# Side-chain chemistry of a minibinder for pyocin activator protein PrtN

The site considered here on pyocin activator protein PrtN poses a problem of mixed chemistry. Its helices expose phenylalanine, methionine and leucine, while asparagine, glutamine and aspartate lie close by. A binder must cover the hydrophobic side chains without depriving their polar neighbours of hydrogen-bonding partners.

Target sequence: MNTQFLLMAQYDGAAIIPLERVCADYFSHLTPEKMKMKVAAGEIDLPLVRMENSQKSARGVHLTDLANYLDERHRTAKEEHEKLMGRRTLRRAS

Starting binder, 66 residues: DFIKDFINLFRVAIGKIESPEDLKAAKELLKKLERKLKKAKISKKKRKEYKEQIEEFKKKIEELEQ

Predicted complex (target, then binder):
Amino acid sequence: MNTQFLLMAQYDGAAIIPLERVCADYFSHLTPEKMKMKVAAGEIDLPLVRMENSQKSARGVHLTDLANYLDERHRTAKEEHEKLMGRRTLRRAS
Amino acid sequence: DFIKDFINLFRVAIGKIESPEDLKAAKELLKKLERKLKKAKISKKKRKEYKEQIEEFKKKIEELEQ
Repeated sequence: MNTQFLLMAQYDGAAIIPLERVCADYFSHLTPEKMKMKVAAGEIDLPLVRMENSQKSARGVHLTDLANYLDERHRTAKEEHEKLMGRRTLRRAS
Repeated sequence: DFIKDFINLFRVAIGKIESPEDLKAAKELLKKLERKLKKAKISKKKRKEYKEQIEEFKKKIEELEQ
């Protein structure tokens, strides 16, 4: 799967996506303000782009960083699922 | 420069095309890029340069369809 192509199609080729759109599309349980807090706390490993040098400036997410984040979440979920399937297989063999 | 950024994002993604679905997505995005280039307020030199890069992408996609 080519996540970068899918995101480019979704966001019309924009390199920086407004944080509010990213939240609405991929973090629907978070407001942009809560997203900023979780990123600052290291809970979400997704760089936020400030469009100006002000702390009050709008935030965005670079499209490639979002693609990498989604791919990492997918990889982690797949690894956990495979561990679950391995545990079920071992119990059956017994 | 929106067009330059779009082209750079596209170049990365095209190197990882693995499926007919990827090829379809690439063609759709090239159409979008062409429409945006037509409307862009850029120099004639940059417009020509970007058009040449788009033609290279089209040739690459045709080769991958073979």

Every structure and every conclusion about binding below comes from computational prediction, not measurement.

In the starting design, the binder's first helix lays Phe6, Leu9 and Phe10 against target Met8, with Phe10 also reaching target Phe5. From the second helix, Ala26 and Leu29 touch the same Phe5, while Lys32 and Lys36 form salt bridges with target Asp12. Each mutant is made from the running best and compared with it.

## 1. Positions 25 and 36

Changing alanine 25 to glycine and lysine 36 to aspartate decreases predicted affinity. Binder Ala25 only grazes target Phe5, but Lys36 forms a salt bridge with target Asp12. The mutant has no reliable bound pose, so its contacts are unknown. An aspartate would set like charges together, and glycine may loosen the second helix; either could contribute. The starting design remains the running best.

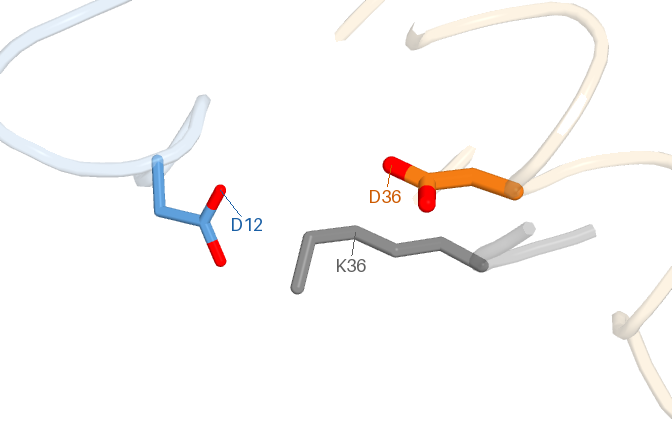
Lysine 36 to aspartate beside target Asp12, with the old side chain gray, the new one orange and target residues blue. These views use one predicted model apiece and draw its polar contacts as dashes; a bond that most other predictions lack is treated as absent in the text.

## 2. Positions 9 and 10

The mutant with leucine 9 to proline and phenylalanine 10 to leucine is inferior by the score, and cannot be placed confidently on the target. Binder Leu9 normally contacts target Met8, Ala15 and Leu63 and makes a backbone hydrogen bond to Gln4. Proline lacks an amide hydrogen and probably distorts this helix, while leucine at 10 offers less surface to target Phe5 and Met8. Neither replacement is kept.

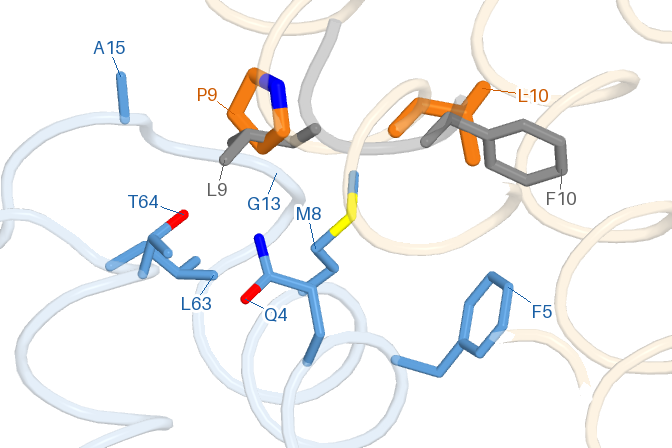
Leucine 9 to proline and phenylalanine 10 to leucine, with target Gln4, Phe5, Met8 and Leu63.

## 3. Positions 6 and 10

With phenylalanine 6 to leucine and phenylalanine 10 to tyrosine, predicted affinity decreases sharply. Both original rings lie against target Met8, and aromatic faces generally pair well with methionine sulfur. One ring is now gone, and the other carries a hydroxyl that may be costly to bury. No dependable pose emerges to test this explanation, and the mutant is discarded.

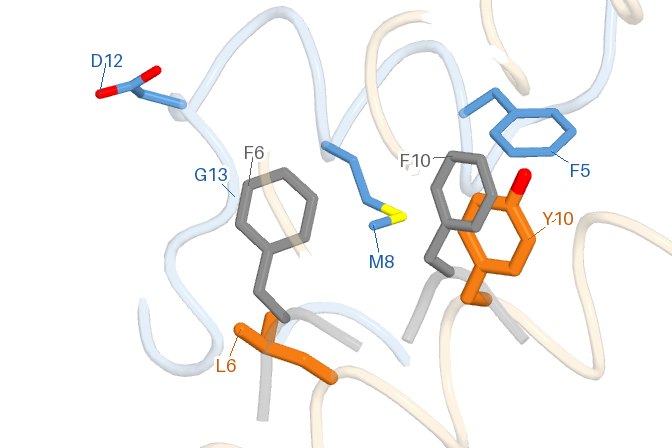
Phenylalanine 6 to leucine and phenylalanine 10 to tyrosine, near target Phe5, Met8 and Gly13.

## 4. Positions 2 and 22

Replacing phenylalanine 2 with glycine and aspartate 22 with isoleucine gives a mutant that is inferior by the score. Binder Phe2 covers target Gly13 and Ala14, and Asp22 rests against target Asn2. The replacements remove a ring from the loop and offer the asparagine a nonpolar neighbour. Either might be unfavorable, but the new binding mode is uncertain. The running best stands.

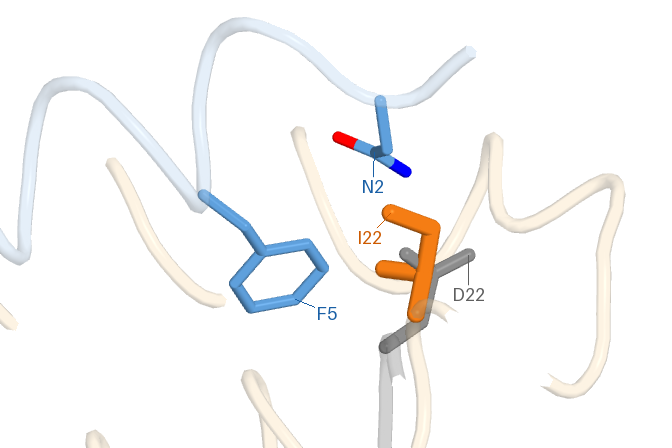
Aspartate 22 to isoleucine, with target Asn2 and Phe5.

## 5. Positions 9 and 14

Predicted affinity decreases greatly on changing leucine 9 to phenylalanine and isoleucine 14 to leucine. Binder Ile14 has only marginal contact with target Phe5, whereas Leu9 sits among Met8, Ala15 and Leu63. A rigid ring may be too bulky for that recess, although the paired replacements and the lack of a trustworthy pose leave the cause open. Both are dropped.

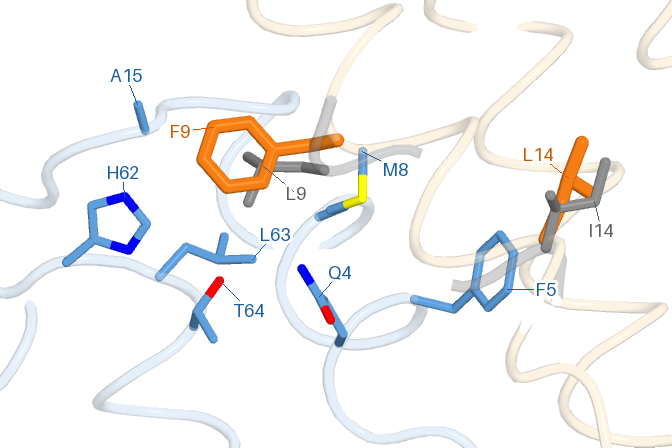
Leucine 9 to phenylalanine and isoleucine 14 to leucine, with target Phe5, Met8, Ala15 and Leu63.

## 6. Positions 25 and 32

Changing alanine 25 to methionine and lysine 32 to asparagine increases predicted affinity. Where alanine scarcely reaches target Phe5, the long, flexible methionine packs against both Phe5 and Leu6. Binder Asn32 exchanges the lysine's salt bridge with target Asp12 for a hydrogen bond, so the carboxylate keeps a partner. Wider hydrophobic coverage is a plausible source of the gain, but the two effects are not separated. This mutant becomes the running best.

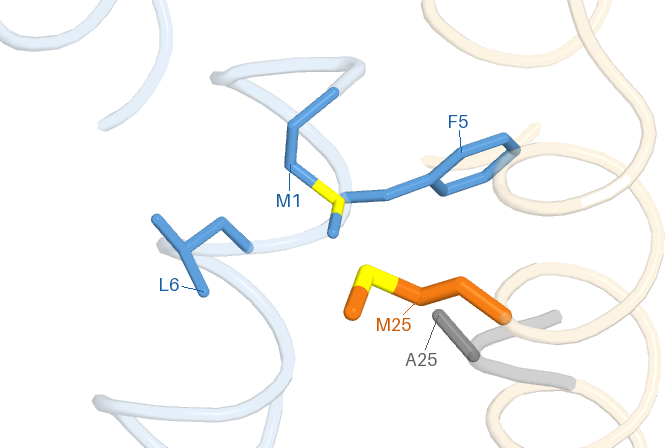
Alanine 25 to methionine, with target Met1, Phe5 and Leu6.

## 7. Positions 9 and 14

The combination of leucine 9 to valine and isoleucine 14 to methionine is far superior by the score. Binder Val9 retains the backbone hydrogen bond to target Gln4 and the contacts with Met8 and Ala15, but falls short of Leu63. Met14 turns a glancing touch on target Phe5 into real packing. That added contact may outweigh the lost one, though neither replacement is tested alone. Both enter the running best.

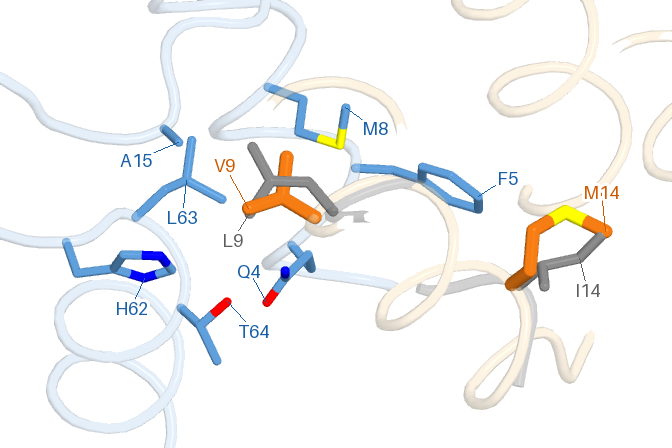
Leucine 9 to valine and isoleucine 14 to methionine, with target Gln4, Phe5, Met8, Ala15 and Leu63.

## 8. Positions 9, 13 and 26

With valine 9 to leucine, alanine 13 to glycine and alanine 26 to glycine, predicted affinity increases. Binder Leu9 regains target Leu63. Gly13 keeps its backbone hydrogen bond to target Asn2 but no longer packs against Gln4 or Phe5, and Gly26 only brushes Phe5. Binder Phe2 also loses target Ala14.

Since more contacts disappear than appear, they explain the result only in part. Leucine may fill its recess better, or removing the methyl groups may let the helices settle around target Phe5. All three replacements are carried forward.

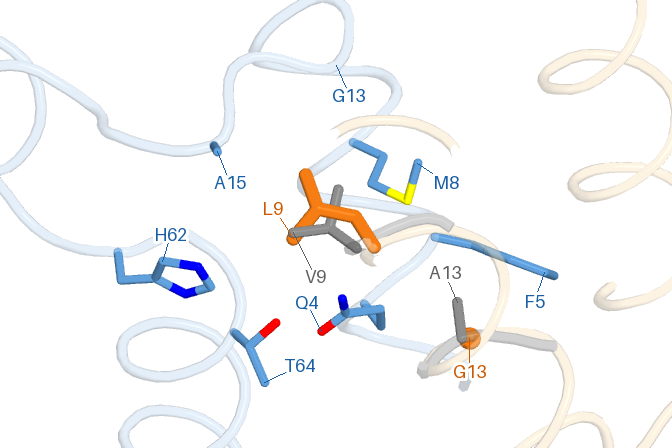
Valine 9 to leucine and alanine 13 to glycine, with target Gln4, Phe5, Met8 and Ala15.

## 9. Positions 9, 12 and 16

A large decrease in predicted affinity follows leucine 9 to isoleucine, valine 12 to alanine and lysine 16 to glutamate. Binder Ile9 keeps leucine's hydrophobic partners but loses the backbone hydrogen bond to target Gln4, and Ala12 hardly reaches that glutamine. In the running best, Lys16 hydrogen-bonds to target Asn68; Glu16 merely skims Asn2 and Gln4. Binder Met14 also slips off target Phe5, and Lys36 packs less against Asp12. Such scattered losses suggest that the binder shifts as a whole. Nothing is retained.

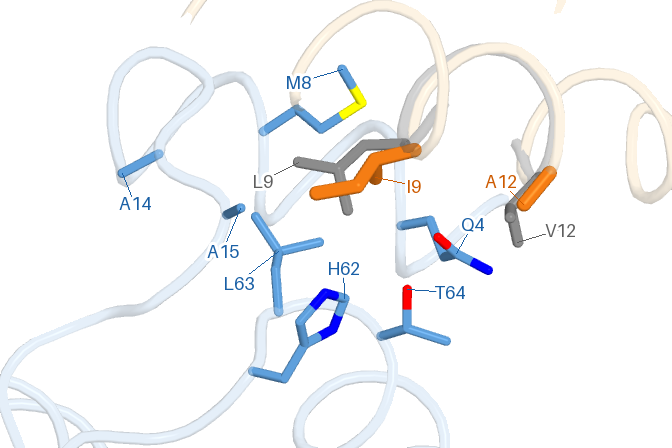
Leucine 9 to isoleucine and valine 12 to alanine, with target Gln4, Met8, Ala15 and Leu63.

## 10. Positions 9 and 22

The mutant bearing leucine 9 to phenylalanine and aspartate 22 to tryptophan is far inferior by the score. No convincing complex is predicted. As in mutant 5, a ring at binder position 9 may crowd target Met8, Ala15 and Leu63, while tryptophan puts considerable bulk beside target Asn2. The running best is unchanged.

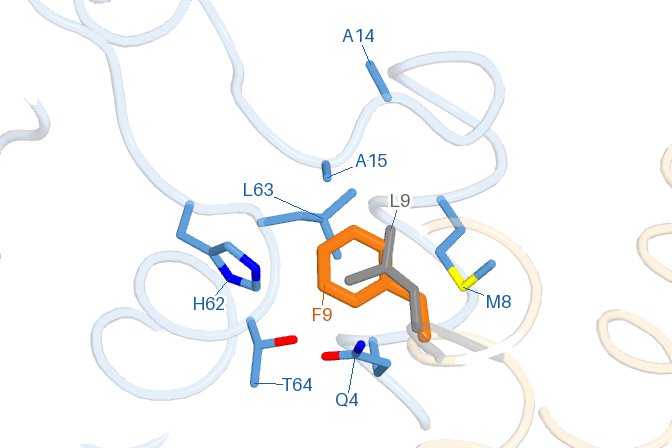
Leucine 9 to phenylalanine, with the mutant laid onto the earlier design's pose near target Met8, Ala15 and Leu63.

## 11. Positions 17, 22 and 32

Predicted affinity decreases steeply with isoleucine 17 to phenylalanine, aspartate 22 to valine and asparagine 32 to isoleucine. The original residues contact target Phe5, Asn2 and Asp12, respectively. Isoleucine cannot donate the hydrogen bond that Asn32 gives to Asp12, valine is similarly nonpolar, and a new ring may crowd Phe5. These remain inferences because the pose is unresolved. The mutant is set aside.

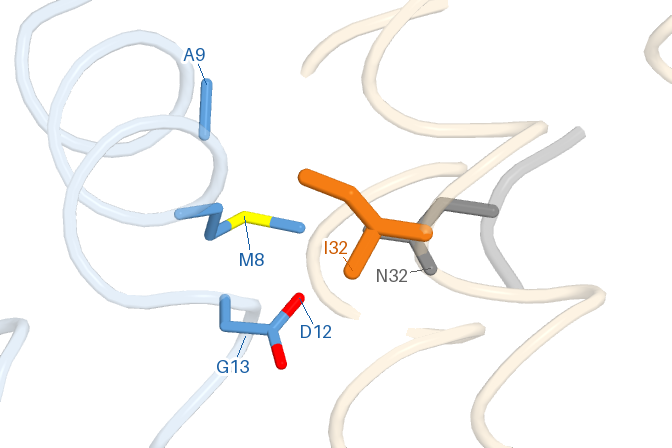
Asparagine 32 to isoleucine, with target Met8, Ala9, Asp12 and Gly13.

## 12. Positions 9 and 22

Changing leucine 9 to alanine and aspartate 22 to leucine makes the design markedly inferior by the score. Binder Ala9 touches only target Met8, giving up Ala15, Leu63 and the backbone hydrogen bond to Gln4. Leu22 still lies against target Asn2, but binder Lys16 loses its bond to Asn68. The visible losses point mainly to an underfilled recess at position 9, without excluding a cost at 22. Neither replacement is adopted.

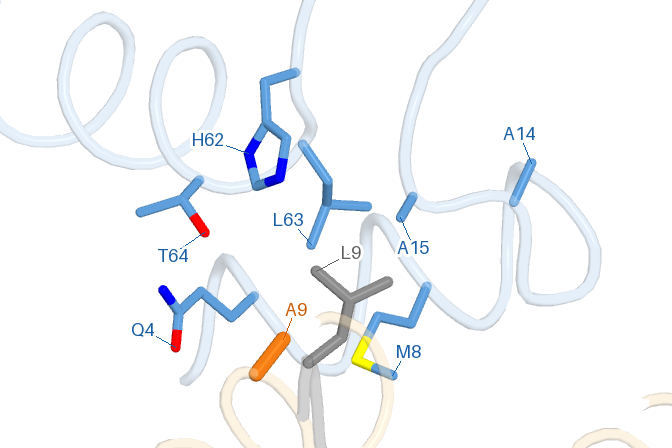
Leucine 9 to alanine, with target Gln4, Met8, Ala15 and Leu63.

## 13. Positions 17 and 42

With isoleucine 17 to valine and isoleucine 42 to leucine, predicted affinity is essentially unchanged. Binder Val17 packs against target Phe5 as isoleucine does, so the extra carbon appears dispensable. Position 42 lies in a binder loop and has no consistent target contact with either side chain. The running best keeps both isoleucines.

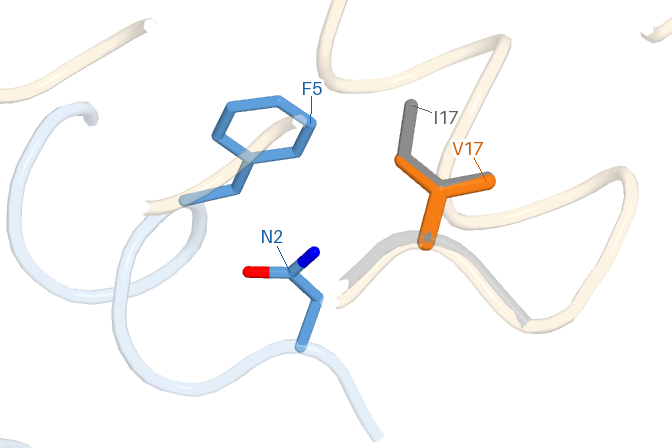
Isoleucine 17 to valine, with target Asn2 and Phe5.

## 14. Positions 9 and 13

Leucine 9 to isoleucine, together with glycine 13 to methionine, greatly decreases predicted affinity and leaves the binder's placement uncertain. The backbone at binder position 13 comes close enough to hydrogen-bond with target Asn2, so there may be room for glycine or alanine but not methionine. Isoleucine at 9 may also disturb the bond to target Gln4 that is missing in mutant 9. Both replacements are rejected.

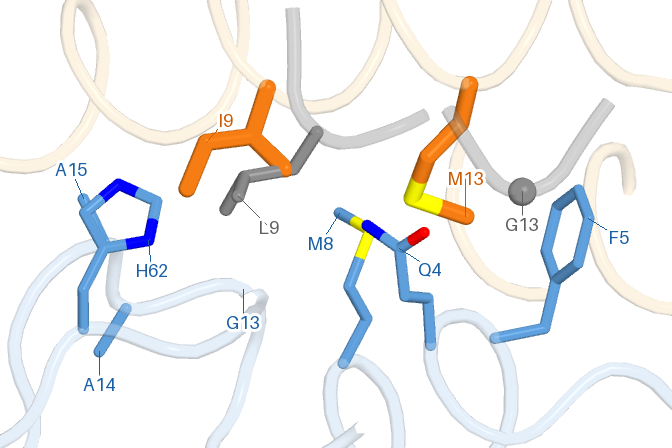
Leucine 9 to isoleucine and glycine 13 to methionine, with target Gln4, Phe5, Met8 and Ala15.

## 15. Positions 6 and 14

The pairing of phenylalanine 6 to leucine with methionine 14 to serine is inferior by the score. Binder Leu6 keeps target Gly13 but loses Met8, and the short, polar Ser14 scarcely meets target Phe5. Elsewhere, binder Phe10 leaves Met8, Lys16 loses its bond to Asn68, and Lys36 packs less against Asp12. Thinner coverage of both hydrophobic target residues probably loosens the interface. The running best stays.

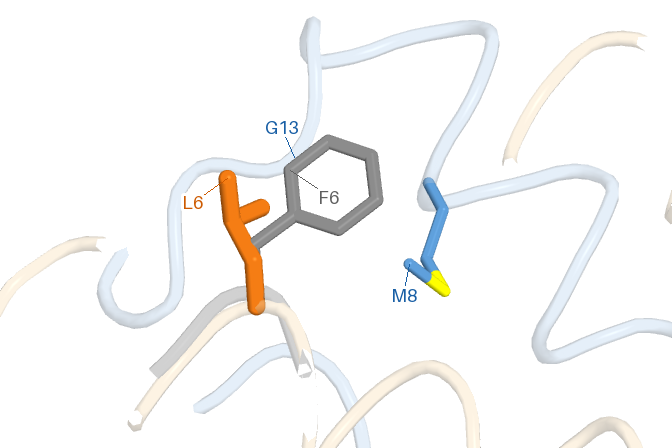
Phenylalanine 6 to leucine, with target Met8 and Gly13.

## 16. Positions 9 and 22

On changing leucine 9 to isoleucine and aspartate 22 to tyrosine, predicted affinity decreases strongly, and no credible pose is found. Tyrosine may be too large beside target Asn2. Isoleucine at binder position 9 again accompanies a large loss, yet branching near the backbone cannot be the whole reason, because valine is accommodated in mutant 7. Its particular shape may matter. This pair is not kept.

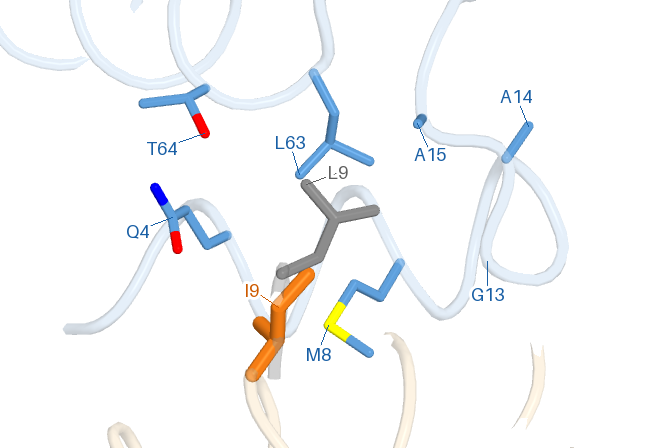
Leucine 9 to isoleucine, with target Gln4, Met8, Ala15 and Leu63.

## 17. Positions 13, 14 and 22

The mutant with glycine 13 to valine, methionine 14 to phenylalanine and aspartate 22 to glutamine is far inferior by the score. Valine may obstruct the close backbone approach to target Asn2, and phenylalanine may adapt to target Phe5 less readily than methionine. Glutamine remains polar but removes a charge beside Asn2. Without a reliable pose, these possibilities cannot be distinguished. None of the three is carried forward.

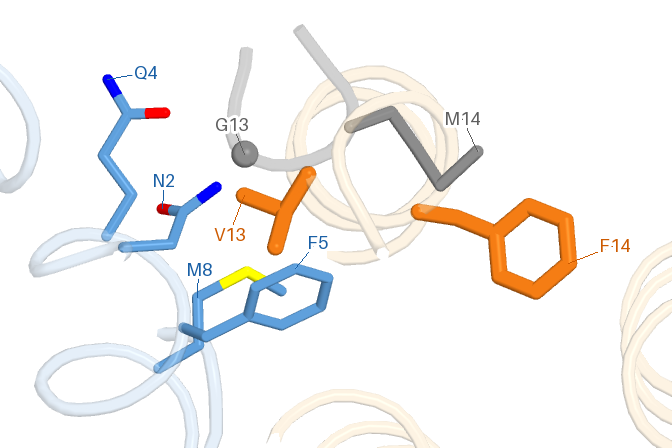
Glycine 13 to valine and methionine 14 to phenylalanine, with target Asn2, Gln4, Phe5 and Met8.

## What the predictions favor against PrtN

The best design overall is mutant 8, which is far superior to the start by the score and has a confidently predicted interface. It differs from the start at Gly13, Met14, Met25, Gly26 and Asn32.

Final binder: DFIKDFINLFRVGMGKIESPEDLKMGKELLKNLERKLKKAKISKKKRKEYKEQIEEFKKKIEELEQ

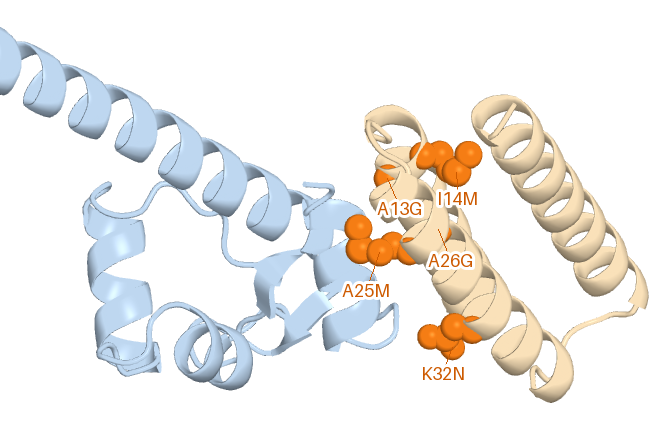
The whole final complex, with the target pale blue, the binder pale orange and side chains that differ from the start as orange spheres.

The predictions favor thorough hydrophobic coverage of target Phe5 and Met8. Binder Phe6 and Phe10 supply aromatic faces, Leu29 spans both target residues, and flexible methionines at 14 and 25 close around Phe5, with isoleucine or valine at 17. Position 9 suits leucine, which reaches target Met8, Ala15 and Leu63 while its backbone bonds to Gln4; valine is also accommodated. Position 13 suits glycine or alanine, keeping the backbone near target Asn2.

At the rim, the modelled complex favors polar partners: binder Lys16 for target Asn68, Asp22 beside Asn2, and Asn32 and Lys36 for Asp12.

The predictions discourage proline, alanine, isoleucine or phenylalanine at binder position 9, larger side chains at 13, replacement of Phe6, Phe10 or Asp22, and acidic or nonpolar residues in place of the partners of target Asp12. Because every mutant combines replacements, these cautions describe recurring or chemically plausible patterns, not isolated effects.